# Designing a nanobody against a DUF3617 family protein

The target is a DUF3617 family protein from Hyphomicrobiales.

Target sequence: MVSAILATAEALPASAGQGRLPEALTGLWATEAASCAKPDNDDRVEITRDRIEFFAASCRIDALRQTKAGDYRMDETCEAEGEADAIAGRLIVKGRDRIEIRQGETRHALLRCPKPAAAARSNLQ

Starting nanobody, numbered sequentially along the chain like the target: DVQLVESGGGLVQPGGSLRLSCAASESIRLWYQMAWYRQGPGEQRELVAVIRFANITKYADSVKGRFTISRDNAKNMVYLLMSNLRPEDTAVYYCNRRGRDPWGQGTQVTVSS

Backbone model:
Amino acid sequence: MVSAILATAEALPASAGQGRLPEALTGLWATEAASCAKPDNDDRVEITRDRIEFFAASCRIDALRQTKAGDYRMDETCEAEGEADAIAGRLIVKGRDRIEIRQGETRHALLRCPKPAAAARSNLQ
Amino acid sequence: DVQLVESGGGLVQPGGSLRLSCAASESIRLWYQMAWYRQGPGEQRELVAVIRFANITKYADSVKGRFTISRDNAKNMVYLLMSNLRPEDTAVYYCNRRGRDPWGQGTQVTVSS
Repeated sequence: MVSAILATAEALPASAGQGRLPEALTGLWATEAASCAKPDNDDRVEITRDRIEFFAASCRIDALRQTKAGDYRMDETCEAEGEADAIAGRLIVKGRDRIEIRQGETRHALLRCPKPAAAARSNLQ
Repeated sequence: DVQLVESGGGLVQPGGSLRLSCAASESIRLWYQMAWYRQGPGEQRELVAVIRFANITKYADSVKGRFTISRDNAKNMVYLLMSNLRPEDTAVYYCNRRGRDPWGQGTQVTVSS
């Protein structure tokens, strides 16, 4: 019997991991339910597949690694007031409608905001 | 609109310390950035210290090593710990998140030799 050791062909070209969160995590999140209903409230976060949007700051997800189900490690570039910072982030799924986002020592416990009525399906990407 | 109220200023001798406080009227948990500014007599307002998420901090060269910015999101507070104060630190100190209107009343710090 011959053991064929398939040599690893080559290191793939370095590509940043896709910075794409699962579609199920996208949408509007808030620190409390009351904040979901007030568009002028700063206690909301919008999550897209490749961005986390805070008040007056936008964090692009440059790389994403899932360490286990519902546990995502992120390399982020966050821009505010024309200045960018590199931040190591983490997103932990706590339940269907609950997540925790960490950016260094900063923790945000968030709950999912209700989607608008029927139009919500047409706004999903 | 969000209100920011500065406090903790006072008269102090050179070499002394003060801790300034900034109380916000709303939750600051999702505010990516907060900052302290100061304005000396007859001068323009200048940036002193910035705190961003992940405890990223930045300081004006004139205060590095002497001032420490921090935030306590649970209490909706931002702080500036000032140590080894000098007469040139005399100013009205303001907190702000974007460096633009509206500004609070500020808190006066006077360092008298």

Every structure and every verdict on binding here comes from computation, and none has been measured.

## Trial 1

Q: What is your verdict on L30T+Y32F+F53S: a help, a hindrance, or neither for binding?

A: A predicted hindrance. In the starting nanobody, Leu30 of CDR1 nestles among the target's Thr31, Asp43, Arg44, Val45, Phe54 and His108. Binder Tyr32 lies against the target's Ala57, Cys78, Ala80 and Ile87 and hydrogen-bonds to its Asp85, while Phe53 of CDR2 meets target Phe54, Gln103 and His108.

The substitutions remove both greasy surface and a hydrogen-bonding hydroxyl, and the variant cannot be placed reliably. No single change can be blamed. The starting design remains the current lead.

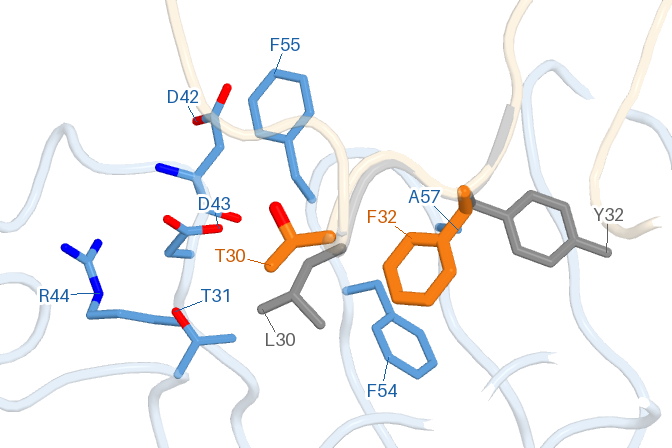
L30T and Y32F near target Asp43, Phe54 and Ala57, with the variant laid onto the earlier pose, old side chains gray, new ones orange and target residues blue. Dashes in these pictures mark polar contacts in a single prediction; some don't hold up in repeat predictions, and the text doesn't count them.

## Trial 2

Q: How is binding affected by Y32V?

A: Negatively, the prediction says. Valine is hydrophobic, but it probably cannot span the target patch from Ala57 to Ile87 as the tyrosine ring does, and it has no hydroxyl for target Asp85. No dependable pose emerges, and Tyr32 stays.

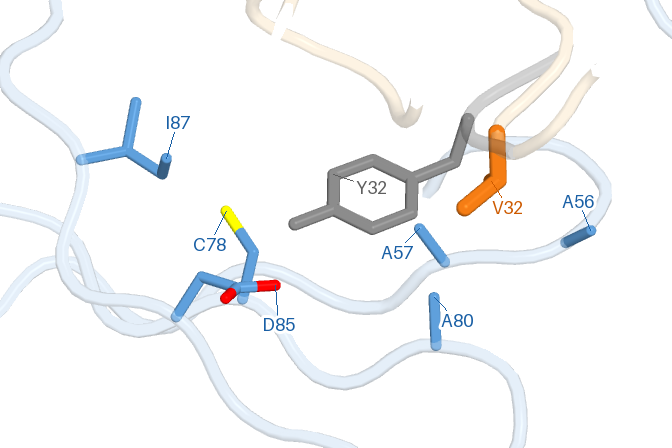
Y32V beside target Ala57, Cys78, Ala80, Asp85 and Ile87.

## Trial 3

Q: Is binding gained or reduced with L30A+A54L+R98K?

A: Reduced, by prediction. Alanine gives up most of the side chain that binder Leu30 sets against target Phe54 and His108, while leucine adds bulk where binder Ala54 touches target Ile87. Arg98 in CDR3 only grazes the target's Phe55 and Glu81, and lysine preserves its charge. A gap at 30 or crowding at 54 could explain the uncertain pose, and all three changes are dropped.

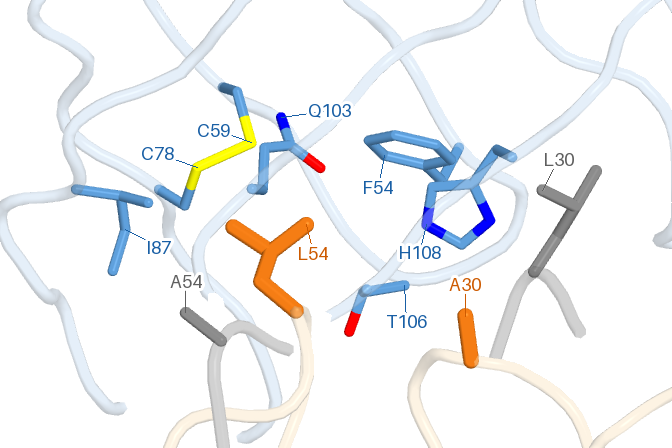
L30A and A54L among target Phe54, Ile87, Gln103 and His108.

## Trial 4

Q: Does I56V compromise binding relative to the current lead?

A: Yes, it is predicted to. Binder Ile56 in CDR2 rests on a target strand at Asp85 and Ile87. Valine is just one methylene smaller, yet the complex no longer models convincingly. The full reach of isoleucine seems to matter, so it is retained.

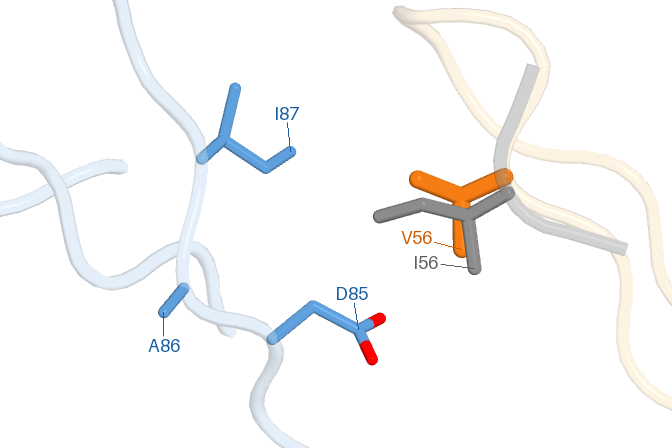
I56V next to target Asp85, Ala86 and Ile87.

## Trial 5

Q: Is R29H deleterious to binding of the target?

A: No, it is computed to be about neutral. Binder residue 29 in CDR1 hydrogen-bonds to target His108 through its backbone, and histidine keeps that bond. A main-chain contact can survive a change of side chain, which probably explains the tolerance in this pose. With nothing gained, the current lead keeps Arg29.

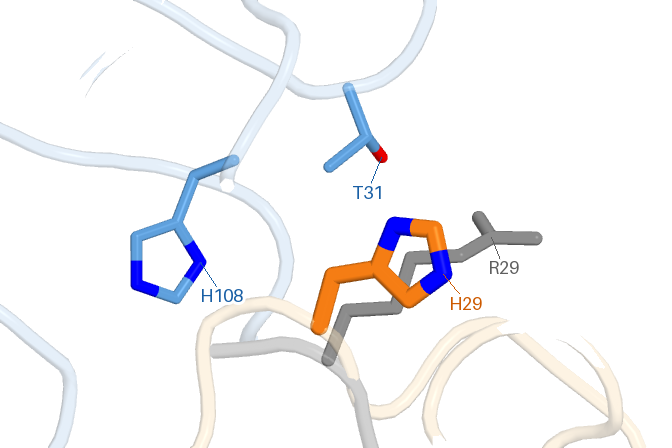
R29H with target Thr31 and His108.

## Trial 6

Q: What is the binding outcome of R52F+A54M+I56S?

A: A predicted reduction. Binder Arg52 forms salt bridges with the target's Glu83 and Asp85, which phenylalanine cannot do. Methionine enlarges position 54 beside target Ile87, and serine strips away the hydrophobic contact at 56. Any of these CDR2 changes could account for the lack of a trustworthy pose, and none is kept.

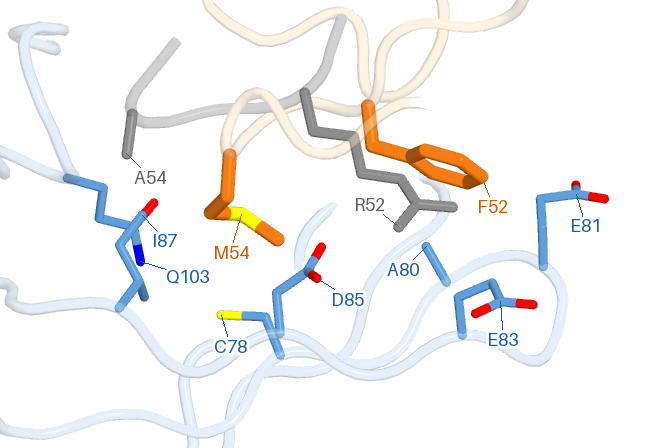
A54M and R52F facing target Glu83, Asp85, Ile87 and Gln103.

## Trial 7

Q: Would you call I56T a help, a hindrance, or neither?

A: A hindrance, as modelled. Threonine keeps isoleucine's branching but is shorter and polar, and the nanobody's placement becomes doubtful. Together with the valine result, this suggests that target Ile87 needs a full-sized hydrophobic partner. Binder Ile56 stays.

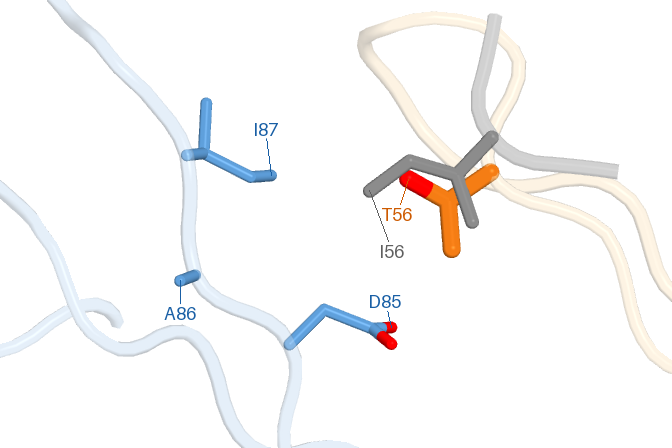
I56T alongside target Asp85, Ala86 and Ile87.

## Trial 8

Q: How does N55E affect binding?

A: Positively, according to the prediction. Binder Asn55 in CDR2 hydrogen-bonds to target Glu105. The longer glutamate lies along that residue and accepts hydrogen bonds from the backbone of target Glu105 and Thr106. Nearby, binder Phe53 gains contact with target Thr106, and binder Ala54 with target Gln103.

Two glutamates now sit close together, which would ordinarily be unfavorable. Backbone NH groups are good partners for a carboxylate, however, and those bonds and the closer fit apparently outweigh the repulsion. The N55E variant becomes the current lead.

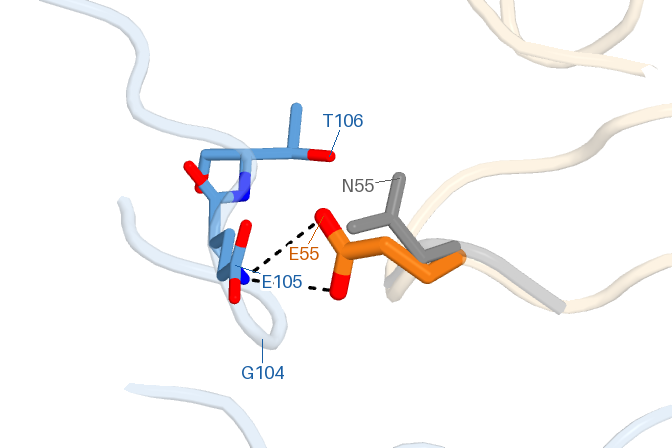
N55E at target Gly104, Glu105 and Thr106.

## Trial 9

Q: With Glu55 in place, is binding gained or reduced with Y32V?

A: Greatly reduced, the model indicates. In the current lead, binder Tyr32 no longer hydrogen-bonds to target Asp85, but it still covers the target's Ala57, Cys78, Ala80 and Ile87. Valine again leaves no credible pose, which points to the ring's hydrophobic coverage as its main contribution. Tyr32 is kept.

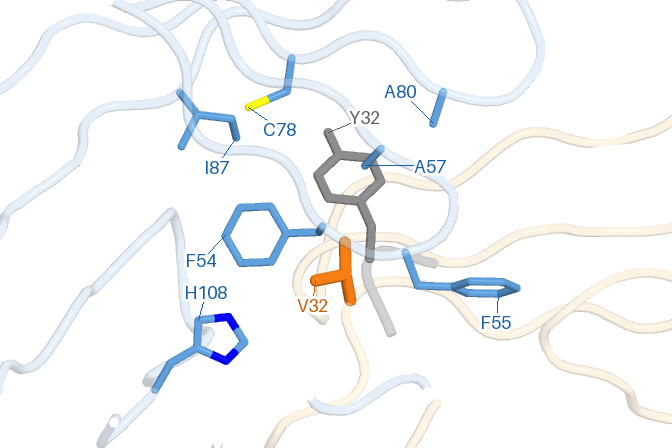
Y32V near target Phe54, Ala57, Cys78, Ala80 and Ile87.

## Trial 10

Q: Does S27N+Q33V+R100Y compromise binding compared with the current lead?

A: Yes, predicted binding is weaker. Binder residue 27 trades a faint touch on target Asp43 for a hydrogen bond to target Thr31. Binder residue 33 stays marginal near target Ala80, and Tyr100 leans on target Phe55 as Arg100 does.

Elsewhere, binder Lys58 loses its salt bridge with target Asp85. That loss, or the removal of a positive charge near an acidic surface, may outweigh the new hydrogen bond. The set is discarded.

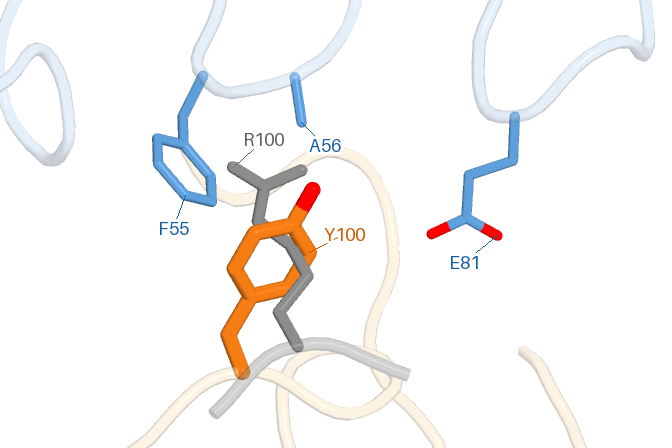
R100Y by target Phe55, Ala56 and Glu81.

## Trial 11

Q: Is F53R deleterious to binding?

A: Yes, it is predicted to be severely so. Binder Phe53 sits against the target's Phe54, Gln103, Thr106 and His108, and with arginine the model finds no reliable arrangement. The target has many acidic residues, but none is among these neighbors, so a partly buried positive charge would probably go unpaired. The current lead is unchanged.

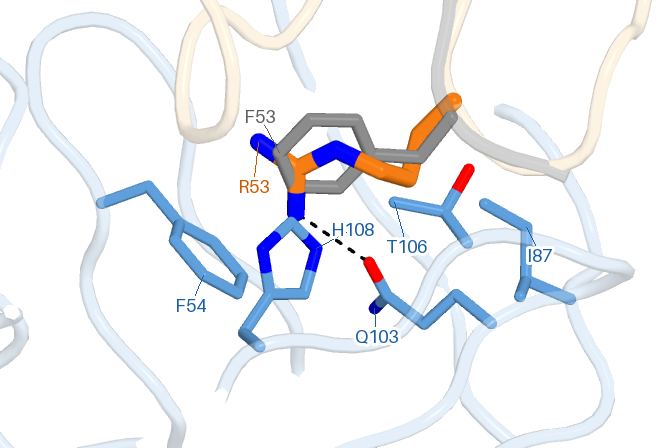
F53R amid target Phe54, Gln103, Thr106 and His108.

## Trial 12

Q: What outcome for binding follows from A54F?

A: A large predicted reduction. Binder Ala54 tucks against target Ile87 and Gln103, and its backbone hydrogen-bonds to the main chain of Gln103 and to target Thr106. Such a close approach likely leaves no room for a ring, and the phenylalanine variant has no well-defined pose. Crowding would also fit the earlier combinations containing leucine or methionine here. Ala54 remains.

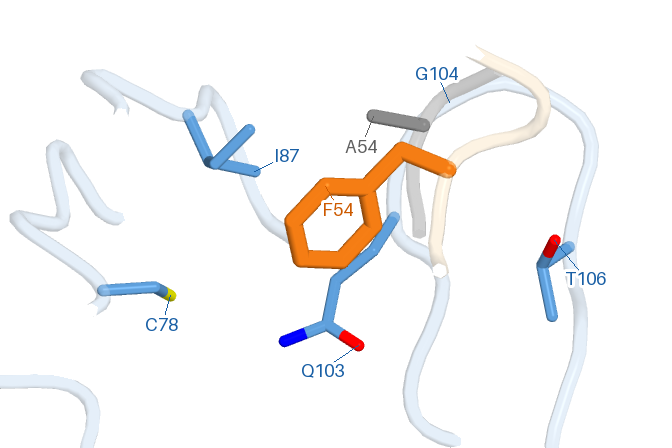
A54F close to target Ile87, Gln103 and Thr106.

## Trial 13

Q: What is your verdict on L30F+F53Y+R100M: help, hindrance, or neither?

A: A major hindrance, by prediction. Binder Leu30 and Phe53 both touch target Phe54 and His108, so enlarging them together may overfill a shared space. Methionine also removes the charge of binder Arg100, beside target Phe55. The resulting complex is too uncertain to separate these effects, and the current lead stands.

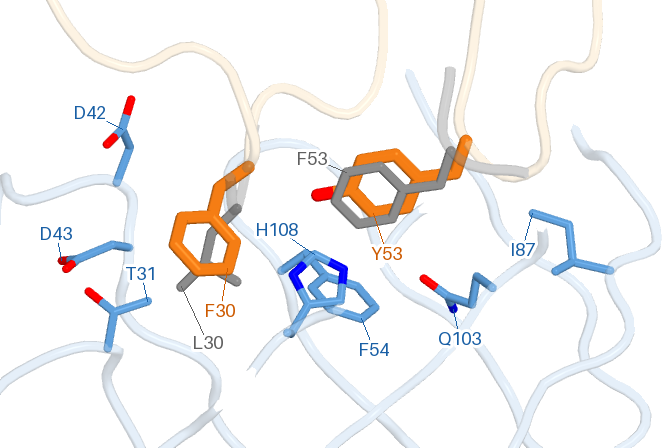
L30F and F53Y around target Asp43, Phe54, Gln103 and His108.

## Trial 14

Q: How is binding affected by S27R?

A: Positively, in the model. Binder Ser27 in CDR1 only brushes target Asp43, whereas arginine reaches the acidic loop and forms salt bridges with both Asp42 and Asp43. Better charge matching is the likely benefit.

The whole pose also shifts. Binder Arg29 gains a salt bridge with target Asp42 and a hydrogen bond to the backbone of target Asp40, and binder Glu26 escapes its like-charge encounter with Asp42. Binder Leu30 loses touch with target Thr31 and Asp43. This variant becomes the current lead.

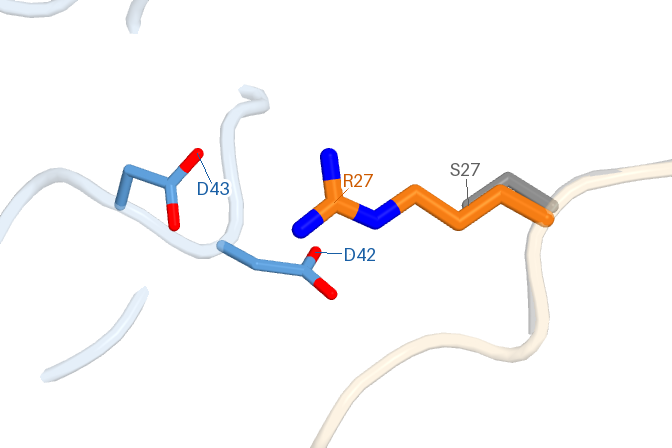
S27R with target Asp42 and Asp43, the old binder laid onto the new pose.

## Trial 15

Q: Is binding gained or reduced with L30F+F53L+D101G?

A: Gained, the prediction says. In the shifted pose, binder Leu30 contacts target Asp42 and Phe54, while binder Phe53 covers the patch around target Cys78 and Ile87 that Tyr32 once occupied. After the substitutions, Phe30 lies against the target's Phe54, Thr106 and His108, and the smaller Leu53 keeps Cys78 and Ile87. Position 101 in CDR3 has no lasting target contact before or after, though glycine removes a negative charge.

Binder Arg29 gains a salt bridge with target Asp43 but loses its bond to Asp40, and binder Arg27 loses its salt bridge with target Asp42. Binder Trp31 picks up contact with target Glu81.

Growing one hydrophobic side chain while shrinking the other may give a better fit, although no substitution is isolated and the pose has changed since L30F appeared in trial 13. All three enter the current lead.

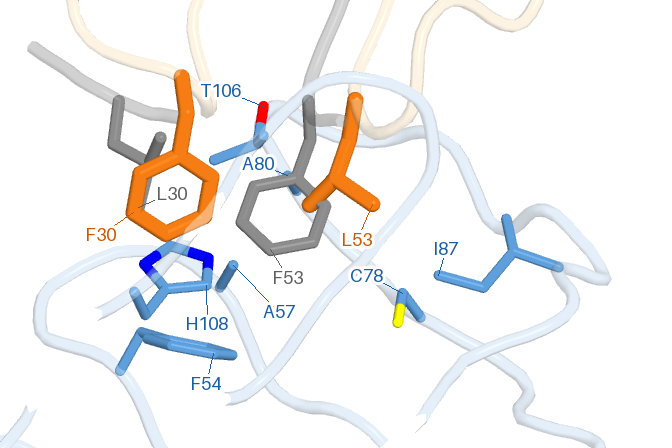
F53L and L30F against target Phe54, Cys78, Ile87, Thr106 and His108.

## Trial 16

Q: Does F30I+R52S+L53Y compromise binding relative to the current lead?

A: Yes, and the predicted loss is large. Isoleucine removes the binder ring lying against target Phe54 and His108. Serine gives up binder Arg52's salt bridges with target Glu83 and Asp85, and tyrosine brings bulk and a hydroxyl toward target Cys78 and Ile87. Each is a plausible reason why no pose can be trusted, and the set is dropped.

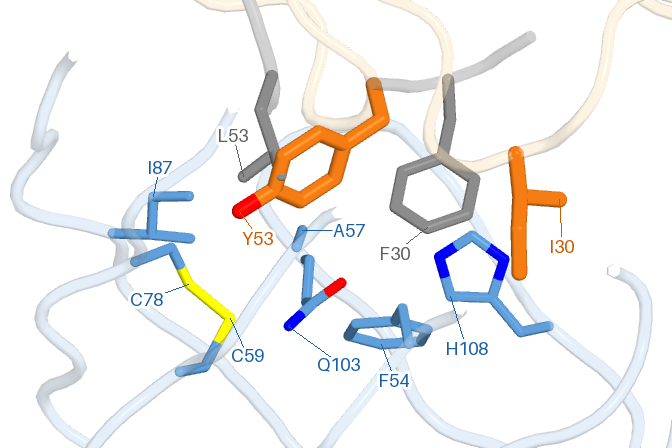
L53Y and F30I near target Phe54, Cys78, Ile87 and His108.

## Trial 17

Q: Is W31Y+Q33S+E55G deleterious to binding?

A: Yes, as computed. Binder Trp31 spreads over the target's Asp42, Phe55, Ala56 and Glu81. Tyrosine keeps Ala56 and hydrogen-bonds to Asp42, but loses the rest. Binder Ser33 still hydrogen-bonds to target Glu81, yet lacks glutamine's packing against Glu81 and Glu83, and binder Gly55 lets go of target Glu105.

Every side chain shrinks, and the lost surface probably outweighs the added contacts of binder Arg29 and Arg52. The current lead stays.

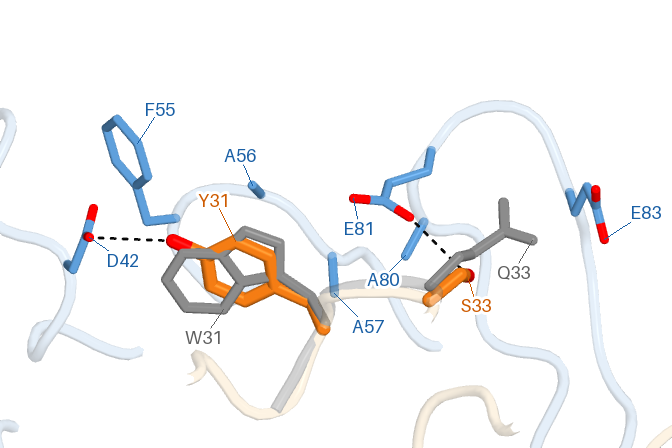
W31Y and Q33S beside target Asp42, Phe55, Ala56, Glu81 and Glu83.

## Trial 18

Q: What is the binding outcome of R98N?

A: A steep predicted reduction. Binder Arg98, marginal in the starting design, forms a salt bridge with target Glu83 in the current lead. Asparagine is short and neutral, and it merely skims target Asp42 and Phe55.

The pose moves as well. Binder Arg29 gives up its salt bridge with target Asp42 and turns to target Thr31 and His108, while binder Trp31 loses target Asp42 and Phe55. Arg98 thus appears to help hold the whole orientation, and it is kept.

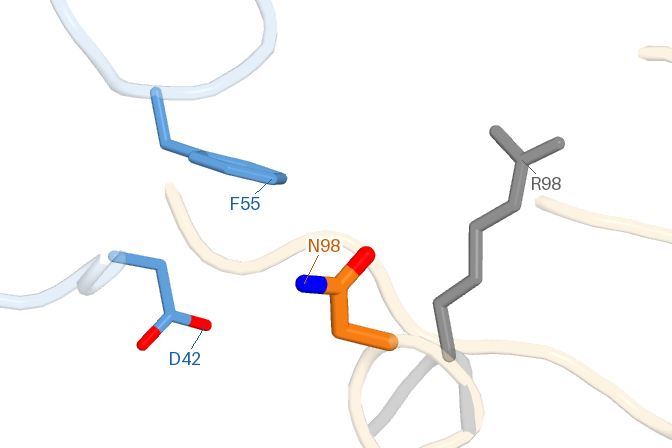
R98N with target Asp42 and Phe55, the old binder laid onto the new pose.

## Trial 19

Q: Is Y32R+R52S+R100Y a help, a hindrance, or neither for binding?

A: A serious hindrance, in the prediction. Binder Tyr32 now has only a glancing contact with target Glu81. Binder Arg52 pairs with target Glu83 and Asp85, however, and binder Arg100 with Glu81. The new arginine at 32 seemingly cannot make up for removing both, and the model settles on no secure pose. The individual costs are unknown, and none of the changes is kept.

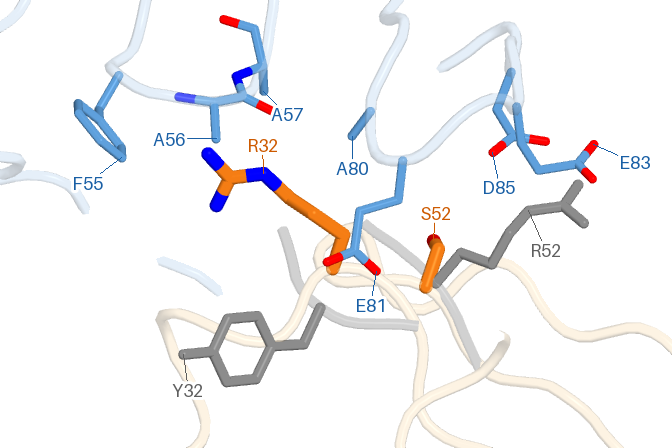
R52S and Y32R near target Glu81, Glu83 and Asp85, with the variant laid onto the earlier pose.

## The final design

The best design is the one from trial 15, carrying S27R+L30F+F53L+N55E+D101G. It is predicted to bind far better than the starting nanobody, and its interface is modelled with confidence.

Final sequence: DVQLVESGGGLVQPGGSLRLSCAASERIRFWYQMAWYRQGPGEQRELVAVIRLAEITKYADSVKGRFTISRDNAKNMVYLLMSNLRPEDTAVYYCNRRGRGPWGQGTQVTVSS

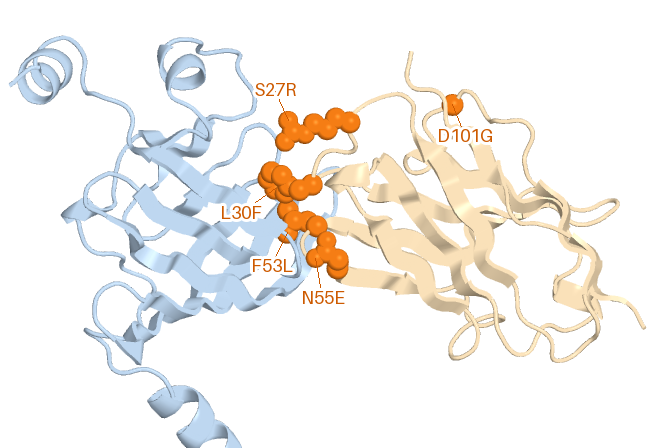
The whole final complex, with the target pale blue, the binder pale orange and the side chains that differ from the start shown as orange spheres.

## What this target wants from a binder

The predictions favor positive charge facing the target's acidic residues. Binder Arg29 pairs with target Asp42 and Asp43, Arg52 with Glu83 and Asp85, Arg98 with Glu83, and Arg97 and Arg100 with Glu81. Arg27 improves predicted binding when introduced, though it is not a main contact in the final model.

They also favor closely fitted hydrophobic side chains. Binder Phe30 meets target Phe54, Thr106 and His108, and binder Trp31 covers target Phe55 and Ala56. Around target Ile87, the binder does best with leucine at 53, a small alanine at 54 and a full isoleucine at 56. At the edges, binder Gln33 hydrogen-bonds to target Glu81, and binder Glu55 to the backbone of target Glu105.

The predictions argue against a positive charge at binder position 53, bulk at 54, a shorter side chain at 56 and asparagine in place of Arg98. They also disfavor shrinking Tyr32 in the early pose, where it covers the target's hydrophobic patch. Since residues change roles when the nanobody shifts, each substitution is best judged against the pose of the current lead.